User: The target is the purine-binding chemotaxis protein CheW from Thalassobaculum.

Target sequence: MNALTPQASDTGNAMTLADVVQFVTVKVGKQSFGIPVLDVEDIIGPQPVTRVPLSLPVIRGSLNLRGRIVTAVDLRTRLSMPKSESDHHMNVVVEYKGDLYSLVVDEVGDVLNIHDASIDPHPATMSAKLREVSNGIHKLDGELLVLLDVSEILTF

Starting binder sequence: SEEERIEFIIRFAVIYNRIIKRLRVRGESEEEYREFLRRIERYREEAGNDPELYIRLMEEYLEELQ

Co-folded model of the target and the binder:
Amino acid sequence: MNALTPQASDTGNAMTLADVVQFVTVKVGKQSFGIPVLDVEDIIGPQPVTRVPLSLPVIRGSLNLRGRIVTAVDLRTRLSMPKSESDHHMNVVVEYKGDLYSLVVDEVGDVLNIHDASIDPHPATMSAKLREVSNGIHKLDGELLVLLDVSEILTF
Amino acid sequence: SEEERIEFIIRFAVIYNRIIKRLRVRGESEEEYREFLRRIERYREEAGNDPELYIRLMEEYLEELQ
Repeated sequence: MNALTPQASDTGNAMTLADVVQFVTVKVGKQSFGIPVLDVEDIIGPQPVTRVPLSLPVIRGSLNLRGRIVTAVDLRTRLSMPKSESDHHMNVVVEYKGDLYSLVVDEVGDVLNIHDASIDPHPATMSAKLREVSNGIHKLDGELLVLLDVSEILTF
Repeated sequence: SEEERIEFIIRFAVIYNRIIKRLRVRGESEEEYREFLRRIERYREEAGNDPELYIRLMEEYLEELQ
């Protein structure tokens, strides 16, 4: 039954390697997050940001990336976290509905390969704010990695 | 291509993280961290649309640190 022996019956190793969900990890405050690599257009260092008058508080402003306008989103404000006293940050650029956004984070970390089966549901103790922007969590060495949903982050 | 973009994102995150870890092991100051950020920007400008050159510049910086 060749047509019905789908490519999904290829070896589990091949599907695991080709189909693993890859996340770039980031830190915002004390919380670690995963951003799906497929959603990431670029990762860049700090950029001059032009303030947008009358924008929502979560909007840091806009920046120019190779001639394109990128809207900078302050994740600390989006998640109701305290402001950082440090000006250290990185920009994780994502595309959403045809526009570019920068998710402003404190640090970029490792890339992890996470199988769908190892994505856990939200714990009962997780805040509503984090639950709102997440598809689940992944347990990592005594902490929880909150797996971000870019569309939910950018719906404010 | 999408595959090339994804490969670059992964390679960049890996090398970025290795540099950060090396700076922390060295006990580097805020000034050295800011120098790293200035280098990222300078390497990006130098590389232009050449992601392989960008990664190579980052790898060379990592070697300078050890």

Expert: All the structures and binding outcomes here are computer predictions, not measurements.

User: The first mutant of the binder combines E2R and Y54R. Glu2 grazes the target's Leu38, and Tyr54 has no lasting contact. Is this a favourable change?

Expert: Yes, it is predicted to be highly favourable, and this becomes the parent sequence. Arg2 still only grazes the target. Arg54, on the third helix, replaces the binder's Arg44 in a salt bridge to the target's Asp42 and hydrogen-bonds to the backbone of its Ile43. These bonds probably explain the gain, though the two mutations come together.

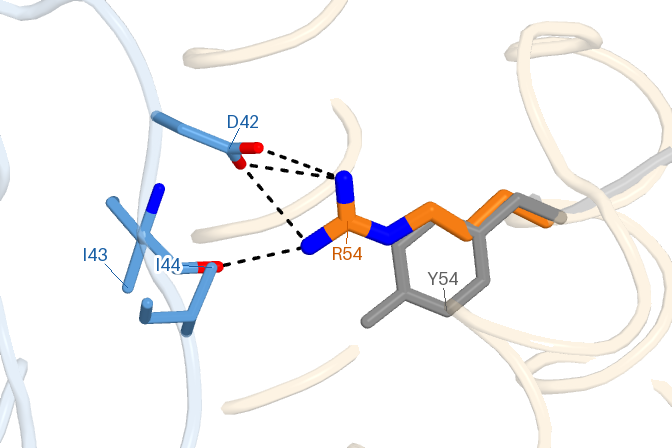
Y54R beside the target's Asp42, Ile43 and Ile44, with the old side chain gray, the new one orange and target residues blue. The close-ups each come from a single predicted structure, whose polar contacts are dashed; the text counts only contacts that most of the models share.

User: The binder's Ile9, on the first helix, rests against the target's Val37, Val40, Asp42 and Ile43. Is I9W a stronger binder?

Expert: No, it is predicted to be far weaker, so the parent stays. No reliable bound arrangement emerges. Tryptophan is probably too bulky for this closely surrounded position.

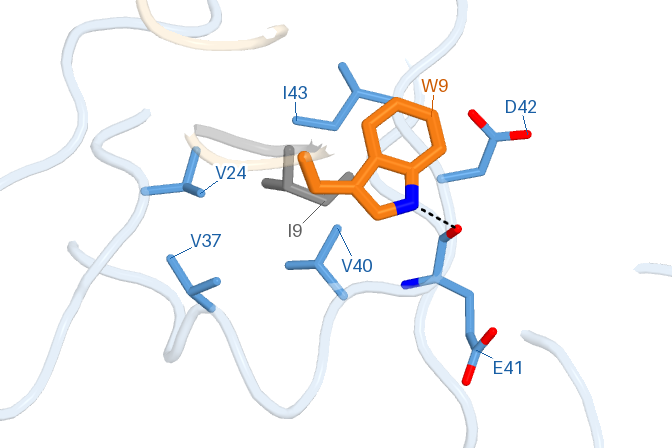
I9W with the target's Val37, Val40, Asp42 and Ile43.

User: Ile6 touches the target's Val37 and Leu38, Tyr33 its His88, and Leu37 its Pro46 and His88. Is binding preserved with I6V, Y33I and L37Y?

Expert: Yes, predicted binding is essentially preserved, and the parent is unchanged. Val6 loses the target's Leu38, Ile33 keeps its His88, and Tyr37 additionally reaches its Met90. Small gains and losses may cancel.

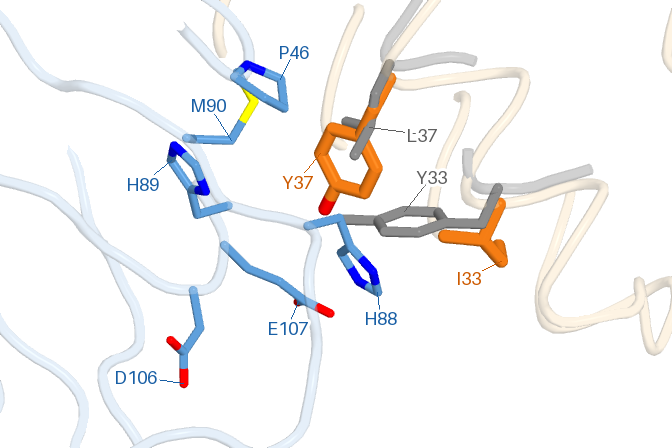
L37Y and Y33I near the target's Pro46, His88 and Met90.

User: On the second helix, Glu30 touches and hydrogen-bonds to the target's His88, while Leu37 meets its Pro46 and His88. Are E30H and L37Q favourable?

Expert: No, the pair is predicted to be very unfavourable and is dropped. His30 keeps the hydrogen bond. Gln37 still meets the target's Pro46, but trades its His88 for a bond to its His89 backbone. A polar amide may suit this patch poorly, though either mutation could be responsible.

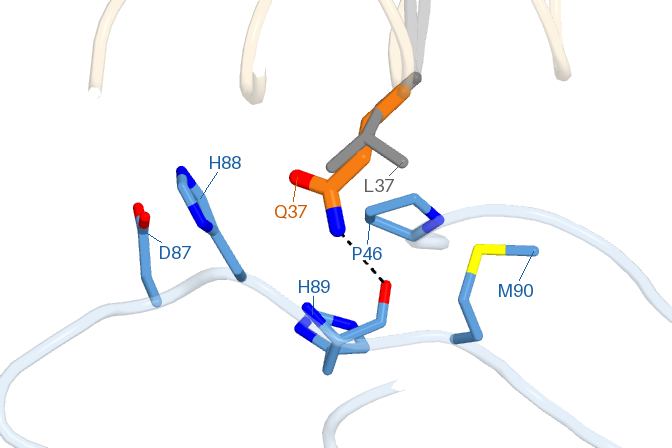
L37Q near the target's Pro46, His88 and His89.

User: Phe12 lies against the target's Ile43, Tyr16 covers its Met90 and Val108, and Asn49, in a loop, brushes its Arg66. Do F12L, Y16E and N49L make a stronger binder?

Expert: No, predicted binding is much weaker, so the parent stands. The mutant has no dependable placement on the target. Removing two aromatic rings and putting a charge against hydrophobic residues is a plausible cause.

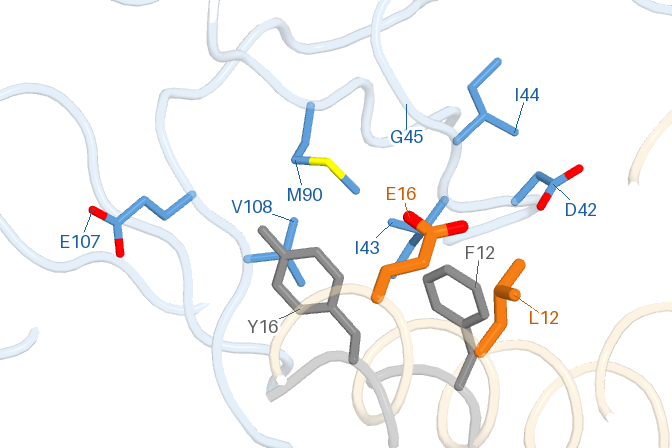
Y16E and F12L with the target's Ile43, Met90 and Val108.

User: Leu37 contacts the target's Pro46 and His88, and Arg54 bonds to its Asp42 and Ile43. Is binding preserved with L37E and R54Y?

Expert: No, it is predicted to fall sharply, and neither mutation is kept. Glu37 retains both neighbours and adds a hydrogen bond to the target's His88, but Tyr54 makes no lasting contact. The loss fits an important role for Arg54, although a charge beside the target's Pro46 may also cost something.

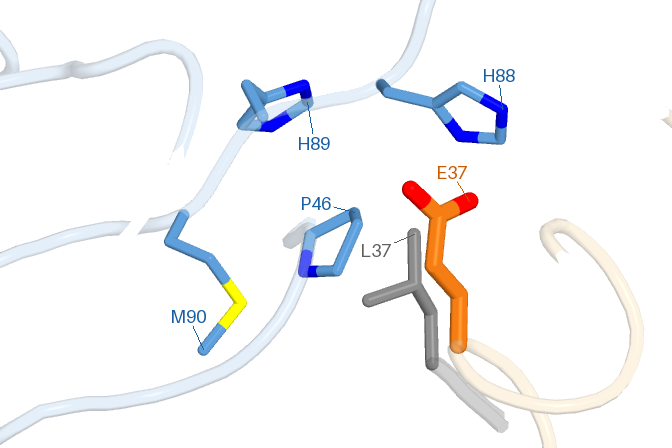
L37E near the target's Pro46 and His88.

User: Ala13, on the first helix, only skims the target's Gly109 and Val111. Is A13L favourable?

Expert: Yes, it is predicted to be favourable, and it joins the parent sequence. Leu13 reaches the target's Val24, Ile43, Val108 and Asp110. It probably fills a largely hydrophobic space between strands that alanine leaves empty, outweighing a few contacts lost elsewhere.

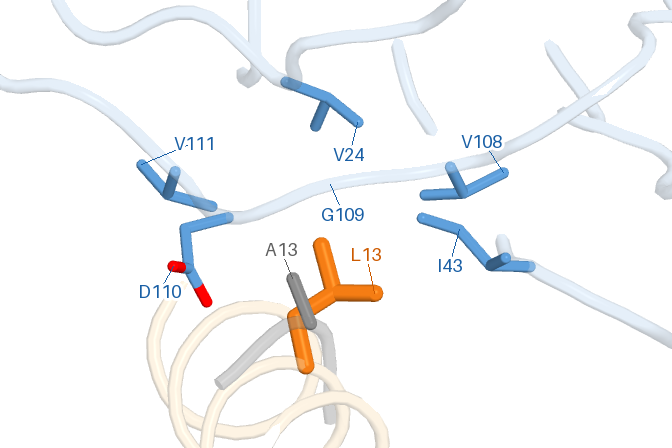
A13L among the target's Val24, Ile43, Val108 and Asp110.

User: Tyr33 touches the target's His88, Leu37 now touches just its Pro46, and Arg42 has no regular partner on it. Do Y33I, L37F and R42E give a stronger binder?

Expert: No, the mutant is predicted to be weaker and is set aside. Ile33 keeps its contact, Glu42 has none, and Phe37 spreads over the target's Pro46, His88, His89 and Met90. The binder's Ile9 loses the target's Val37, but the contacts do not clearly explain the decline.

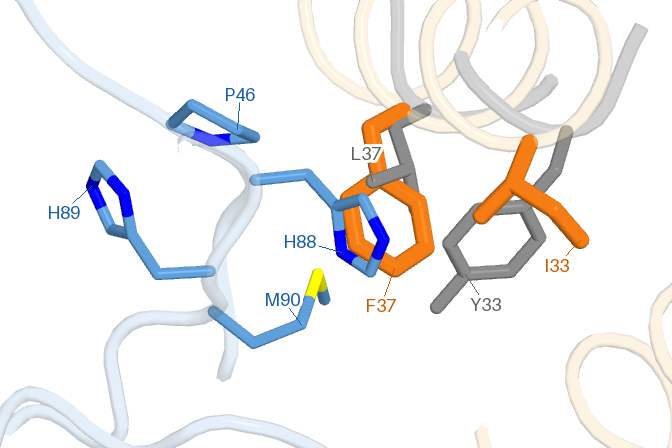
L37F and Y33I near the target's Pro46, His88, His89 and Met90.

User: Ile6 currently touches the target's Val37. Is binding preserved with I6V alone?

Expert: Yes, predicted binding is about the same, so the parent keeps Ile6. Valine makes the same contact, suggesting that isoleucine's extra carbon adds little.

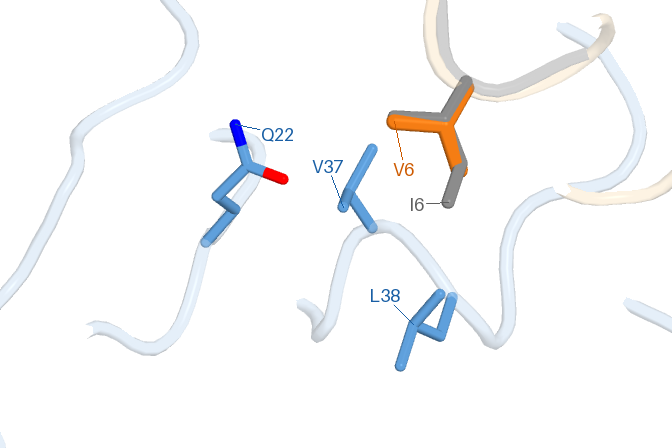
I6V near the target's Val37 and Leu38.

User: Ile6 meets the target's Val37, Glu30 hydrogen-bonds to its His88, and Ile40 leans on its Met90. Is the combination I6F, E30T and I40H favourable?

Expert: No, it is predicted to be strongly unfavourable, and the parent stays. Phe6 adds the target's Gln22 and Leu38, but Thr30 loses contact and His40 only skims the target's Ile43 to Gly45. The second helix's looser hold may be the cause.

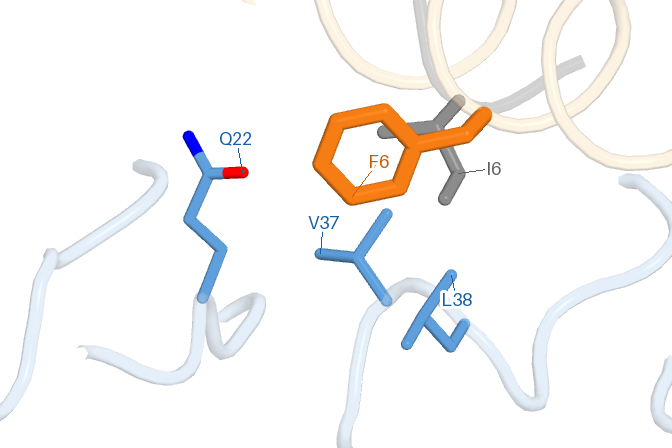
I6F with the target's Gln22, Val37 and Leu38.

User: Ile10 sits against the target's Val111, and Leu37 against its Pro46. Is the mutant with I10L and L37S a stronger binder?

Expert: No, it is predicted to be far weaker and is not kept. Both contacts survive, and Ser37 hydrogen-bonds to the target's His88 while the binder's Glu30 stops doing so. This is another polar residue at binder position 37 in a poor mutant, suggesting that hydrophobic bulk matters there, though I10L could contribute.

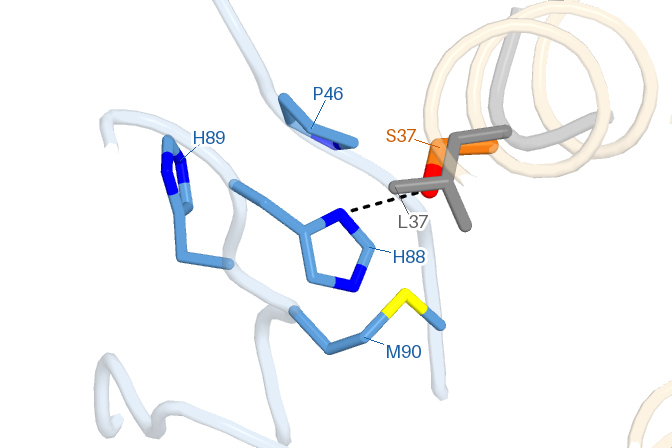
L37S near the target's Pro46 and His88.

User: Ile19 makes no sustained contact with the target. Is binding preserved in I19V?

Expert: Yes, it is essentially preserved in the prediction, and the parent is unchanged. Val19 also stays off the target, which probably explains why trimming it matters little.

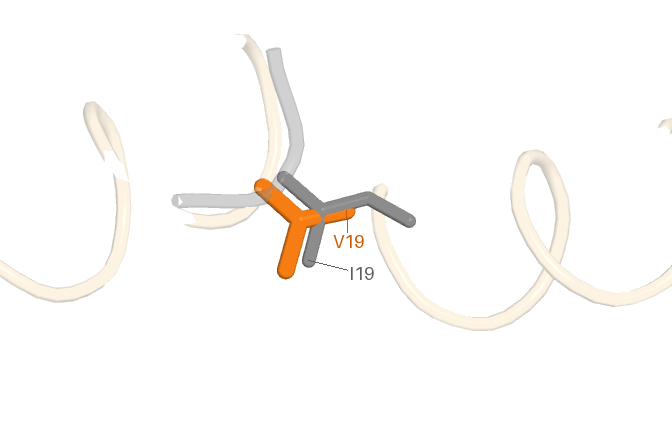
I19V, with no target residue close enough to draw.

User: Lys21 and Phe36 have no lasting target contacts, and Leu37 touches the target's Pro46. Are K21E, F36L and L37F favourable?

Expert: Yes, they are predicted to be favourable, and all three enter the parent sequence. Glu21 and Leu36 stay off the target. Phe37 covers its Pro46, His88 and Met90, and the binder's Tyr16 regains the target's Val108. The broad ring plausibly suits this patch, but L37F also appears in a weaker mutant, so its companions seem to matter.

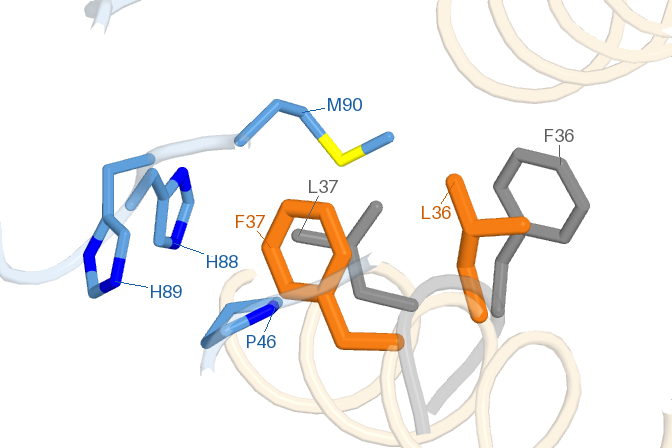
L37F and F36L, with the target's Pro46, His88 and Met90.

User: Phe12 lies against the target's Ile43. Is F12E a stronger binder?

Expert: No, it is predicted to be much weaker, so Phe12 stays. Glu12 makes no stable contact, and the binder's Arg5 loses its salt bridge to the target's Glu41. This single mutation suggests that the target's Ile43 needs hydrophobic cover, which a carboxylate cannot give.

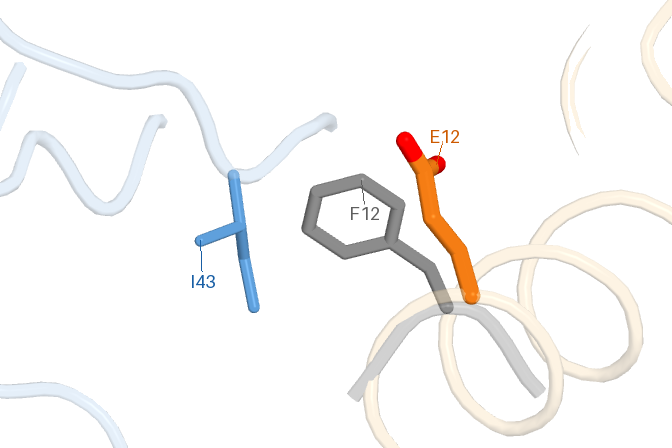
F12E beside the target's Ile43.

User: Ile6 touches the target's Val37, Tyr33 touches its His88, and Ile40 now only brushes its Gly45 and Met90. Is binding preserved with I6V, Y33I and I40V?

Expert: No, predicted binding is reduced, and the parent stands. Val6 and Ile33 keep their partners, Val40 brushes only the target's Gly45, and the binder's Tyr16 loses the target's Val108. Since I6V alone is neutral in an earlier parent, suspicion falls on the other two.

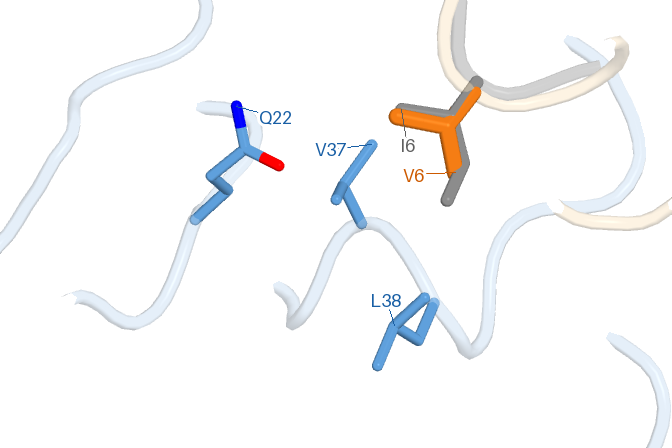
I6V near the target's Gln22, Val37 and Leu38.

User: Val25 has no regular target contact, Tyr33 meets the target's His88, and Ile40 skims its Gly45 and Met90. Are V25E, Y33I and I40V favourable?

Expert: No, they are predicted to be unfavourable and are not adopted. Glu25 stays off the target, Val40 remains marginal, and Ile33 loses the target's His88. Shortening Tyr33 may weaken the hold on that loop, although several first-helix contacts also shift.

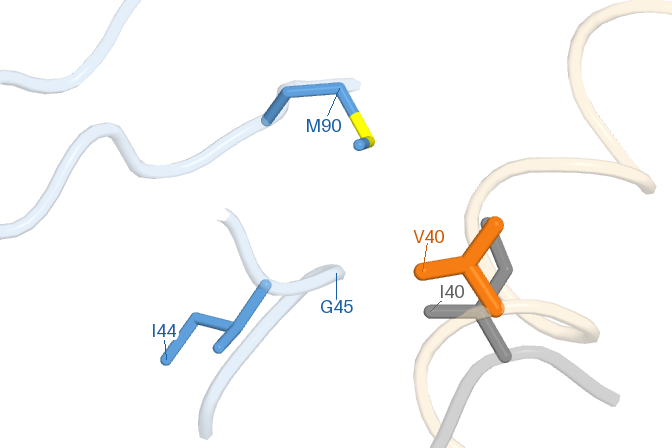
I40V near the target's Ile44, Gly45 and Met90.

User: Leu13 nestles among the target's Val24, Ile43, Val108 and Asp110, and Tyr16 covers its Met90 and Val108. Do L13W and Y16I make a stronger binder?

Expert: No, predicted binding is far weaker, so the parent stays. Trp13 reaches further, to the target's Val26, Val92 and Val111, and hydrogen-bonds to the backbone of its Thr25 and Gly109. However, Ile16 loses the target's Met90, and the binder's Arg54 loses its backbone bond. The large ring may displace the binder, or the missing tyrosine may be the main cost.

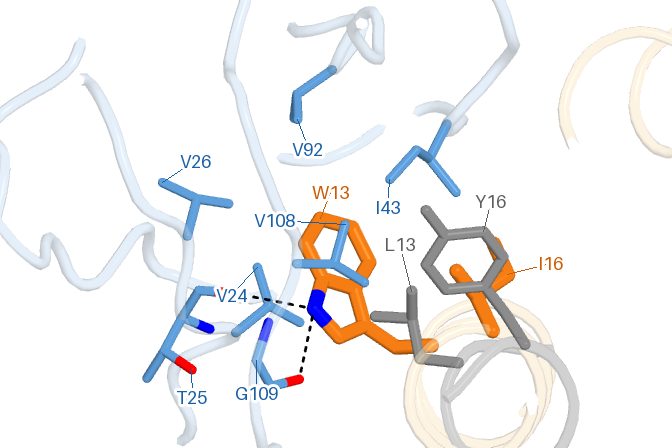
L13W and Y16I with the target's Val24, Val26, Ile43, Val92 and Val108.

User: Ile40 lightly touches the target's Gly45 and Met90. Is binding preserved with I40V alone?

Expert: Yes, predicted binding is essentially preserved, and the parent keeps Ile40. Val40 just grazes the target's Gly45. This points to Y33I, or its pairing with I40V, in the two weaker mutants containing both, although Y33I is tolerated alongside I6V and L37Y.

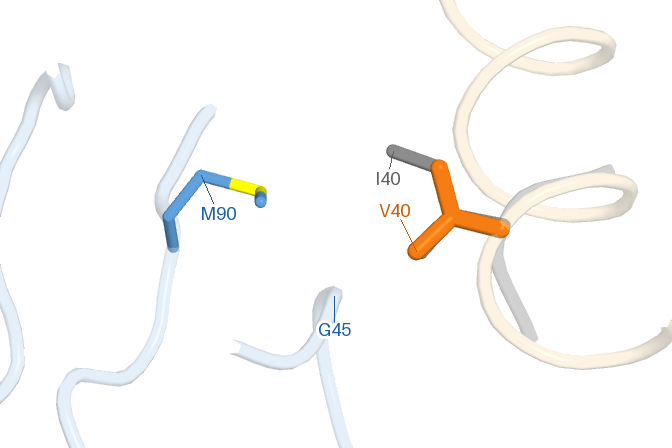
I40V near the target's Gly45 and Met90.

User: Which design is best overall, and what does this target want from a binder?

Expert: The best carries E2R, A13L, K21E, F36L, L37F and Y54R. It is predicted to bind far better than the start, with a confidently modelled interface.

Final sequence: SREERIEFIIRFLVIYNRIIERLRVRGESEEEYRELFRRIERYREEAGNDPELRIRLMEEYLEELQ

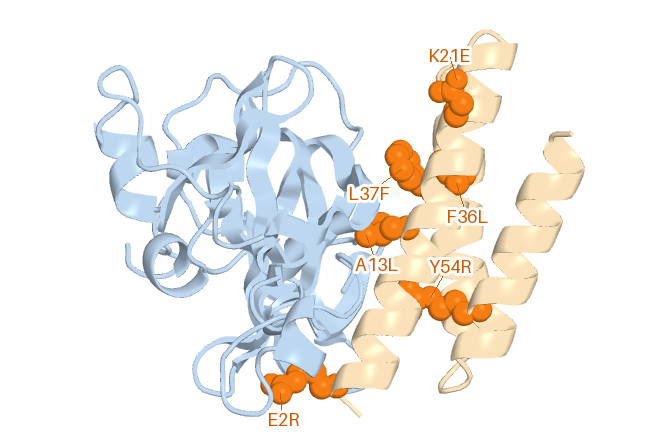
The final complex, with the target pale blue, the binder pale orange and side chains that differ from the start as orange spheres.

The predictions favour well-fitted hydrophobic side chains on the binder's first helix: Ile9 against the target's Val37 and Val40, Phe12 over its Ile43, Leu13 between its Val24, Ile43 and Val108, and Tyr16 on its Met90 and Val108. On the second helix, they lean towards Phe37 over the target's Pro46, His88 and Met90, with Tyr33 and Glu30 holding its His88.

Around this core, the favoured design pairs binder Arg54 with the target's Asp42 and Ile43 backbone, Arg5 with the target's Glu41, and Arg24 with its Glu107. Binder positions 6, 19 and 40 each tolerate valine.

The predictions argue against tryptophan at binder position 9 and glutamate at 12. Less certainly, because other mutations accompany them, they disfavour tryptophan at 13, replacing Tyr16 or Arg54, and glutamine, glutamate or serine at 37.